# Designing a nanobody against an RDD family protein

The target is an RDD family protein from Oceanobacillus.

Target sequence: MHDITKKRVKAYLIDLAVSTTVSLITESLLQKKFKSPAYYNLVHPTLIQWSLEYAQLKCEGRTLGYKQAGLKLESTNGEKLTSSQILKRMAYRDSIGAFSYFKNREKFEGPSGSQFPYERSAGVKVREV

Starting nanobody, numbered sequentially rather than by an antibody scheme: QVQLQESGGGLVQAGGSLRLSCTASGRTFSLSAMGWFRQAPGKEREFVATVLWTGIPMDYADSVKGRFTISRDNAKNTVYLQMNSLKPEDTAVYYCAAKPGLGLPLGPFGLYWGQGTQVTVSS

Modelled complex:
Amino acid sequence: MHDITKKRVKAYLIDLAVSTTVSLITESLLQKKFKSPAYYNLVHPTLIQWSLEYAQLKCEGRTLGYKQAGLKLESTNGEKLTSSQILKRMAYRDSIGAFSYFKNREKFEGPSGSQFPYERSAGVKVREV
Amino acid sequence: QVQLQESGGGLVQAGGSLRLSCTASGRTFSLSAMGWFRQAPGKEREFVATVLWTGIPMDYADSVKGRFTISRDNAKNTVYLQMNSLKPEDTAVYYCAAKPGLGLPLGPFGLYWGQGTQVTVSS
Repeated sequence: MHDITKKRVKAYLIDLAVSTTVSLITESLLQKKFKSPAYYNLVHPTLIQWSLEYAQLKCEGRTLGYKQAGLKLESTNGEKLTSSQILKRMAYRDSIGAFSYFKNREKFEGPSGSQFPYERSAGVKVREV
Repeated sequence: QVQLQESGGGLVQAGGSLRLSCTASGRTFSLSAMGWFRQAPGKEREFVATVLWTGIPMDYADSVKGRFTISRDNAKNTVYLQMNSLKPEDTAVYYCAAKPGLGLPLGPFGLYWGQGTQVTVSS
């Protein structure tokens, strides 16, 4: 496993802790008006996660987890990250990413670990900062 | 929790066709992708095909391109694998897999798996 992949795992765990905390707090507030166990169990955590990830990546190309782990998401063409690139990366990761992983574990990280298959498809890469 | 039940396996002659089905039950809301893997005797499990929640096929293994078609009926929570021009090399246990797009019960690369259905292609 590449060193950058270890940093990605650290960043994932940090971002998971942040999104879970925000989800619990916002759930506590929303349950005063909206009482749906299915929504809070299935939809709310993921909506919070995706919203936080999108906002952070759009602003600086870095989530809090990326900042703590020394990582940045960049466009492979050298230009500013677009909303389309961020949304494609998130959608591909959370749909076919697992299938790509099980399809070929040995080639999933690629030569350097800077592009997983879903990042290559979205035209982005992860760089150590 | 999601349970996956495959059906449609069986014995077929080379050149024939079969259609596999996999129905998801339980907390199936927003399965973001479904797909198929297969495992032949004495071999590693091999990717076959995957389809997005939109019904758009996203990938096929090179060994099945042009012969297999993956499709999905979201109203029935069912994914299908239409297998045409079957070869003896396609003999395997076929496993359905599904990715939850909402919630985090399995982590970022977790899949729900079915128990498998046997497909045997005779020469």

All structures and binding outcomes here are computed predictions, not measurements.

## 1. S32H and K99S

Problem: The binder's S32, in CDR1, hydrogen-bonds to the backbone of target D94 and touches S95. Its K99, in CDR3, lies against target D94, S95 and A98. What do S32H and K99S do together?

Solution: Predicted binding is reduced, so the starting sequence remains the working design. H32 keeps the hydrogen bond, but S99 trades lysine's contacts for target F99. Serine may be too short here, though either change could be responsible.

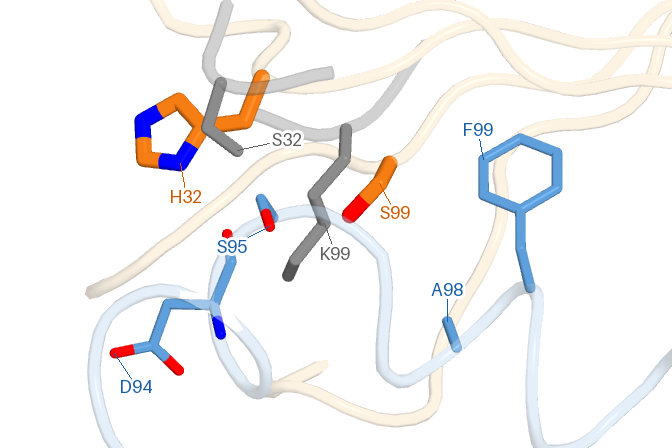
S32H and K99S near target D94, S95, A98 and F99, with old side chains gray, new ones orange and target residues blue. In every panel, a dashed line is a polar contact in that particular model; the description keeps to bonds found in a majority of the models.

## 2. F109L

Problem: In CDR3, F109 nestles against target G97, Y101, F108 and Y118. How does F109L compare?

Solution: Predicted binding is about unchanged, and F109 stays. Leucine still reaches target Y101 and F108, which may preserve enough of the hydrophobic contact.

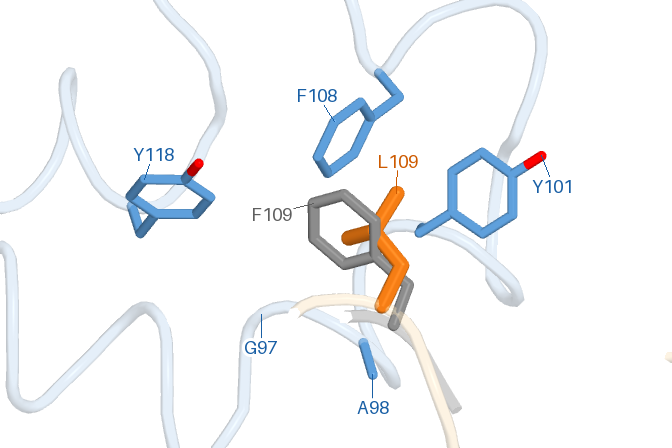
F109L beside target G97, A98, Y101, F108 and Y118.

## 3. L52T and G103Y

Problem: L52 in CDR2 grazes target S95 and I96. The backbone of G103 in CDR3 hydrogen-bonds to target T46 and the backbone of L42. What follows from L52T with G103Y?

Solution: The mutant is far inferior by the score and is dropped. It has no reliable docked structure, so contacts cannot explain why. One possibility is that tyrosine crowds a close approach between backbones.

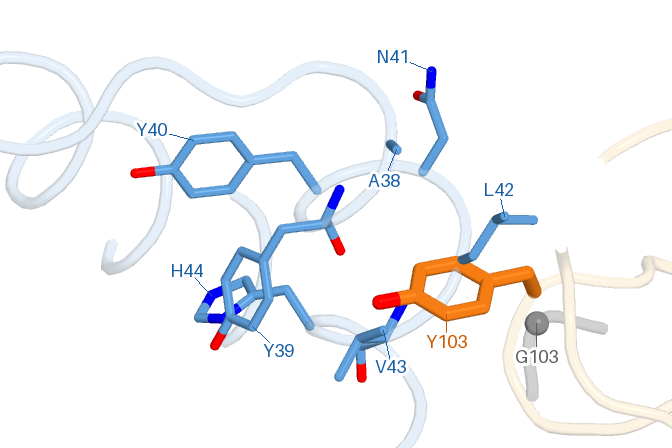
G103Y laid onto the earlier design's pose, beside target residues A38 to H44.

## 4. R27L and G101E

Problem: R27 in CDR1 brushes target N41 and L42, while G101 in CDR3 skims target T46 and D94. How do R27L and G101E fare?

Solution: They are expected to hurt, and neither is kept. L27 finds no lasting contact, E101 only grazes target L42 and T46, and binder S32 and G103 lose their hydrogen bonds to D94 and T46. Glutamate may be unwelcome near the acidic D94, but its effect is not isolated.

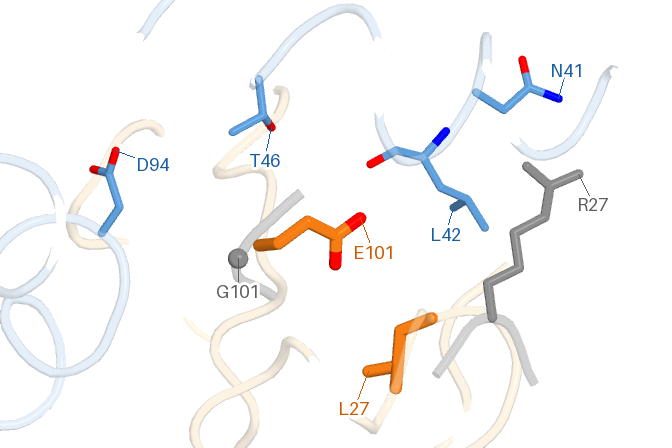
R27L and G101E with target N41, L42, T46 and D94.

## 5. G107K

Problem: G107 in CDR3 makes only glancing contact with target Y12. What does G107K do?

Solution: Predicted binding is improved, and G107K enters the working design. The lysine has no consistent partner on the target, but the backbone of binder P105 gains a hydrogen bond to Y12. The benefit may be indirect, with the loss of a flexible glycine settling the loop.

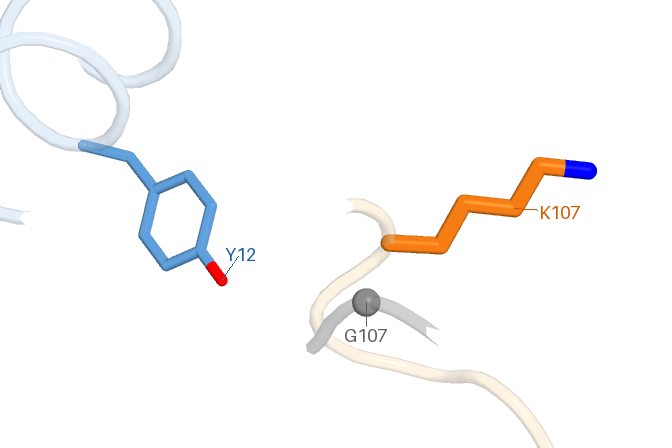
G107K near target Y12.

## 6. G103L

Problem: In the working design, the backbone of G103 hydrogen-bonds to target T46. What is the effect of G103L?

Solution: It is expected to reduce affinity, so glycine stays. L103 loses the bond and makes no stable contact in its place. As with tyrosine, a side chain may prevent the backbone shape or close approach that glycine allows.

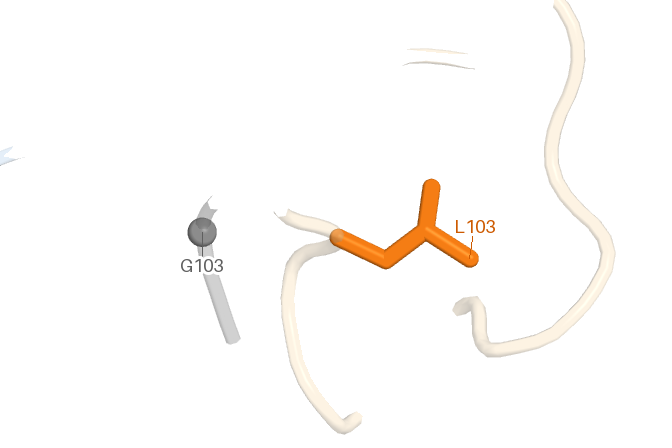
G103L with the old binder laid onto the new pose and no target residue near enough to draw.

## 7. G101Q

Problem: Binder G101 sits just within reach of target T46, W50 and D94. What happens with G101Q?

Solution: The mutant is inferior by the score and is set aside. Glutamine rests against W50, but binder K99 loses contact with target D94 and S95, and binder G103 loses its bond to T46. Accommodating the polar amide may displace the neighboring loop.

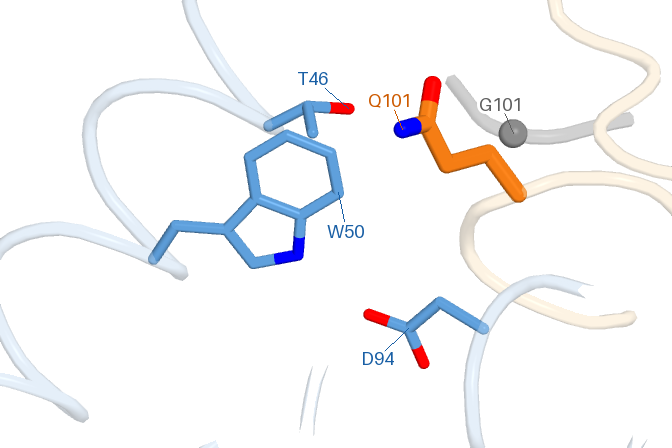
G101Q with target T46, W50 and D94.

## 8. F29P and L111F

Problem: F29 in CDR1 lightly touches target V43, and L111 in CDR3 presses against target A98, F99 and F102. What comes of F29P with L111F?

Solution: Predicted binding is greatly reduced, and both are discarded. The binder cannot be placed with confidence, leaving the cause open. Proline could distort CDR1, or phenylalanine could overfill leucine's space.

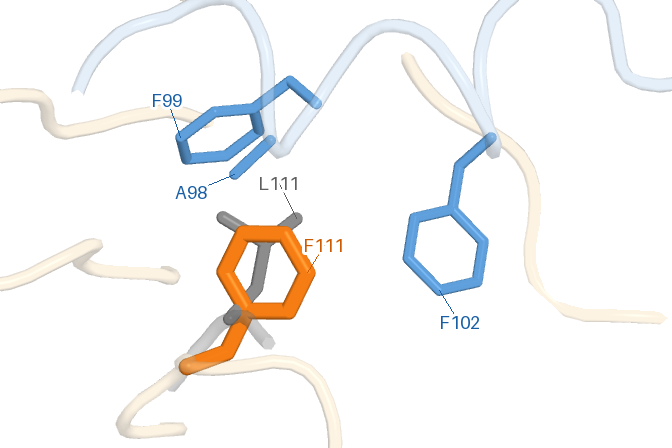
L111F beside target A98, F99 and F102.

## 9. L52E and A97G

Problem: Binder L52 now rests on target I96, and A97, at the base of CDR3, meets target F99. How does L52E with A97G perform?

Solution: The pair is expected to hurt badly and is not kept. No dependable binding arrangement emerges. A charge beside isoleucine and a lost methyl group beside phenylalanine could each weaken hydrophobic packing.

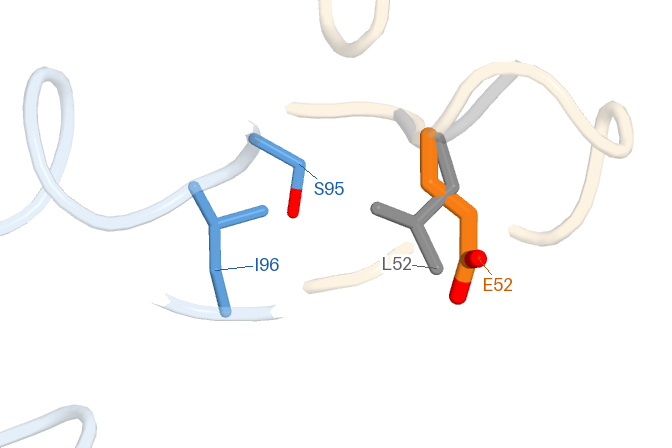
L52E laid onto the earlier design's pose, near target S95 and I96.

## 10. L102R

Problem: L102 in CDR3 lies against target L42 and T46. What does L102R bring?

Solution: A large loss of affinity is predicted, so leucine remains. Arginine hydrogen-bonds to target S19 and Q49 and touches P45. However, binder F47 loses target F99, and binder K99 loses target D94 and S95. The new polar bonds apparently cannot repay the disturbed packing.

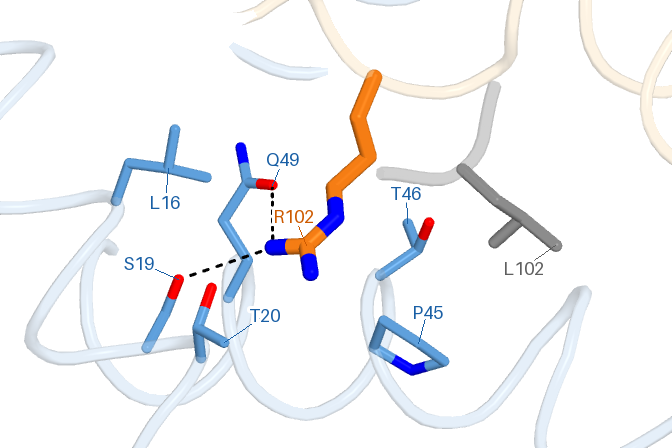
L102R with the old binder laid onto the new pose, near target S19, P45, T46 and Q49.

## 11. G101L and L104M

Problem: In CDR3, G101 skims target T46, W50 and D94, while L104 contacts target L16 and P45. What do G101L and L104M do?

Solution: They are expected to enhance affinity, and both join the working design. L101 fits against target W50, A91 and D94, whereas M104 only brushes T46. Binder K99 gains a hydrogen bond to D94's backbone and binder L106 reaches L16, although binder S32 and W113 lose contacts. Leucine may fill a partly hydrophobic hollow, but this mutant alone cannot assign credit.

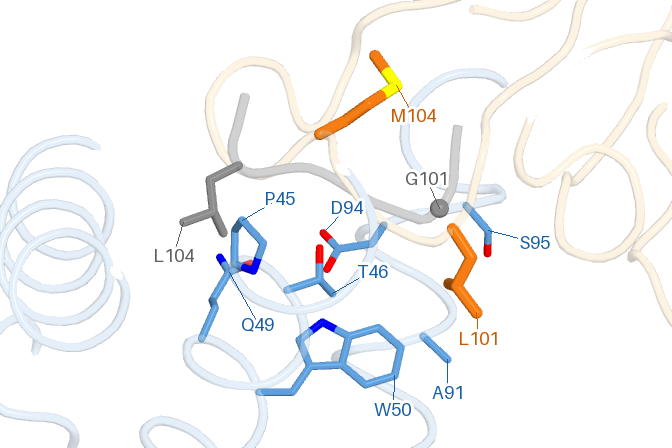
G101L and L104M with target P45, T46, W50, A91 and D94.

## 12. A33W and G35V

Problem: In CDR1, A33 sits against target S95 and F99, and G35 just reaches F99. What is the result of A33W with G35V?

Solution: By the score this mutant is far inferior, and it is abandoned. There is no trustworthy pose to inspect. Both changes add bulk, so they may take up room that the target's F99 ring needs.

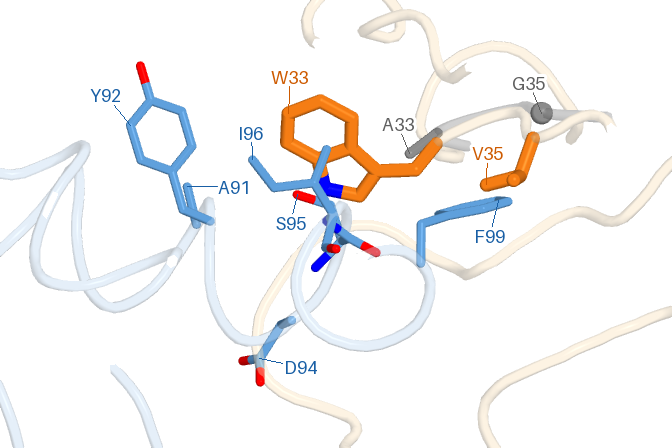
A33W and G35V laid onto the earlier design's pose, near target D94, S95, I96 and F99.

## 13. L101G

Problem: Binder L101 contacts target W50, A91 and D94. What happens when L101G restores glycine while M104 stays?

Solution: Predicted binding is reduced, so L101 is retained. Glycine makes only faint contacts. Binder S32 recovers its hydrogen bond, but binder K99 and G103 lose theirs to the backbones of target D94 and L42. This isolates a contribution from leucine, probably through filling space and steadying the loop.

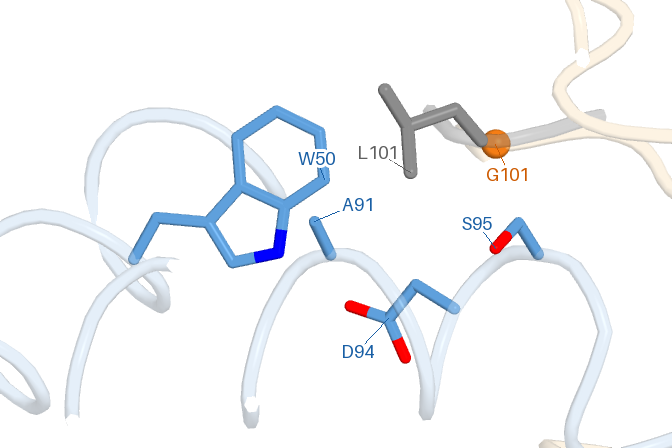
L101G beside target W50, A91, D94 and S95.

## 14. P105F

Problem: P105 in CDR3 hydrogen-bonds through its backbone to target Y12. How does P105F fare?

Solution: The change is expected to hurt and is left out. Phenylalanine keeps the bond and adds contact with target L16 and P45, but packing is lost between binder K99 and target D94, and between binder L101 and target A91. Proline's rigidity may help keep the loop seated.

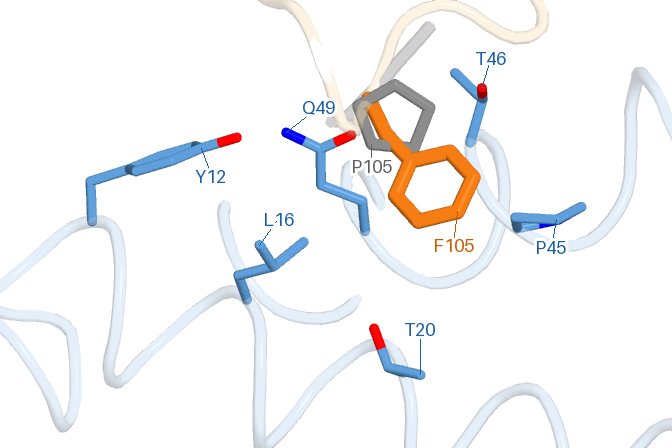
P105F with target Y12, L16, T20 and P45.

## 15. K99H

Problem: Binder K99 runs along target D94 and S95 and hydrogen-bonds to D94's backbone. What does K99H do?

Solution: It is inferior by the score, and lysine stays. Histidine bonds to the backbones of target S95, G97 and A98 and touches S95, I96, A98 and F99. Yet it leaves D94, binder A33 and W53 lose S95, and binder L101 loses target A91. The lost contacts may matter more than the added ones.

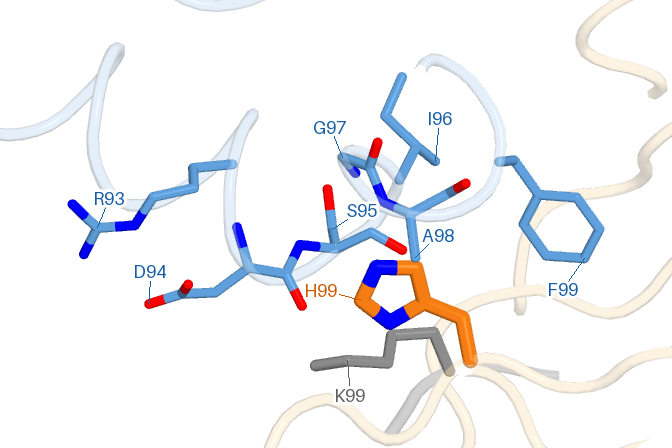
K99H beside target residues R93 to F99.

## 16. L101F

Problem: Binder L101 occupies the space by target W50, A91 and D94. How does the aromatic change L101F compare?

Solution: Predicted binding is sharply reduced, so leucine keeps its place. Phenylalanine holds on to W50 alone, and binder G103 loses its hydrogen bonds to target L42 and T46. The ring is probably too bulky to fit without lifting the nearby backbone.

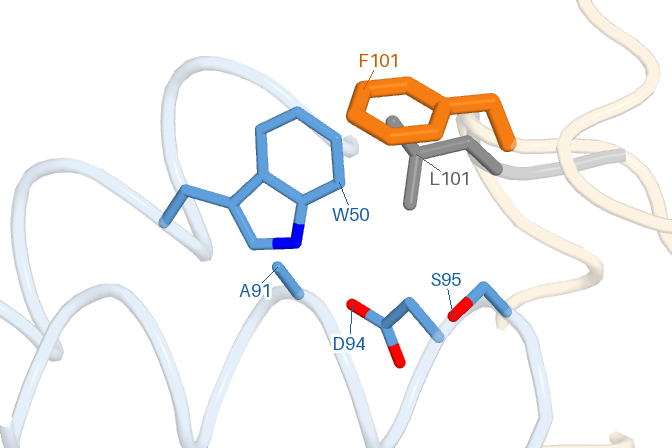
L101F with target W50, A91, D94 and S95.

## 17. K99P

Problem: Binder K99 touches target D94 and S95 and donates a hydrogen bond to D94's backbone. What follows from K99P?

Solution: It is expected to reduce affinity greatly and is rejected. Proline touches target F99 instead, and binder L101 loses target A91 and D94, although binder S32 regains its bond to D94. Like serine and histidine, proline gives up lysine's hold on D94, and it may also bend the loop.

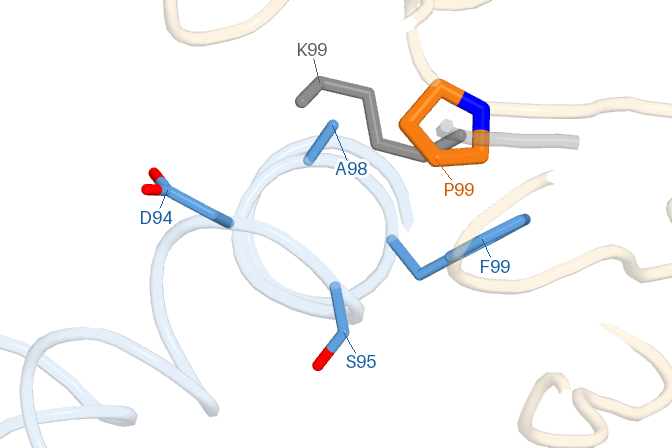
K99P near target D94, S95, A98 and F99.

## What this target wants from a binder

The best design carries G101L, L104M and G107K. It is far superior to the start by the score, and its interface is predicted with confidence.

Final sequence: QVQLQESGGGLVQAGGSLRLSCTASGRTFSLSAMGWFRQAPGKEREFVATVLWTGIPMDYADSVKGRFTISRDNAKNTVYLQMNSLKPEDTAVYYCAAKPLLGMPLKPFGLYWGQGTQVTVSS

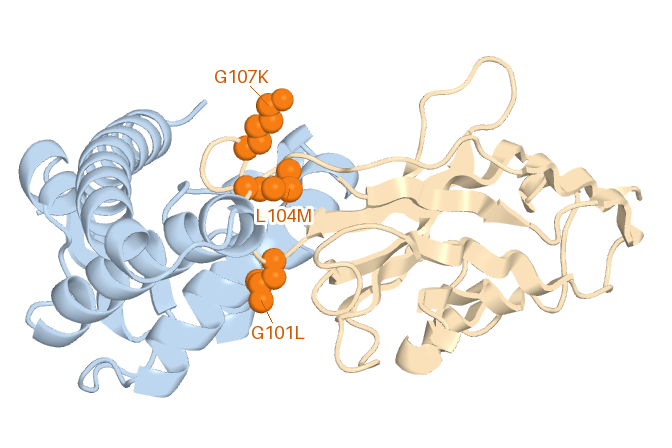
The final complex, with the target pale blue, the binder pale orange and side chains that differ from the start as orange spheres.

The predictions favor a CDR3 that fits closely without crowding. At binder position 101 they prefer leucine, against target W50, A91 and D94, to glycine, a polar side chain or an aromatic ring. They favor lysine at 99 to reach D94's backbone, leucine over arginine at 102, and glycine at 103 for backbone bonds to target L42 and T46. Proline at 105 and lysine at 107 seem to help through loop shape, while 109 accepts phenylalanine or leucine.

In the modelled complex, target F99 is surrounded by binder A33, F37, F47, T50, A97 and L111, and framework D59 forms a salt bridge with target K103. The predictions favor keeping binder 33, 35 and 97 small and 52 and 111 as leucine, though these positions change only in paired mutants. Above all, they argue against adding bulk or polar contacts at the cost of existing packing and backbone hydrogen bonds.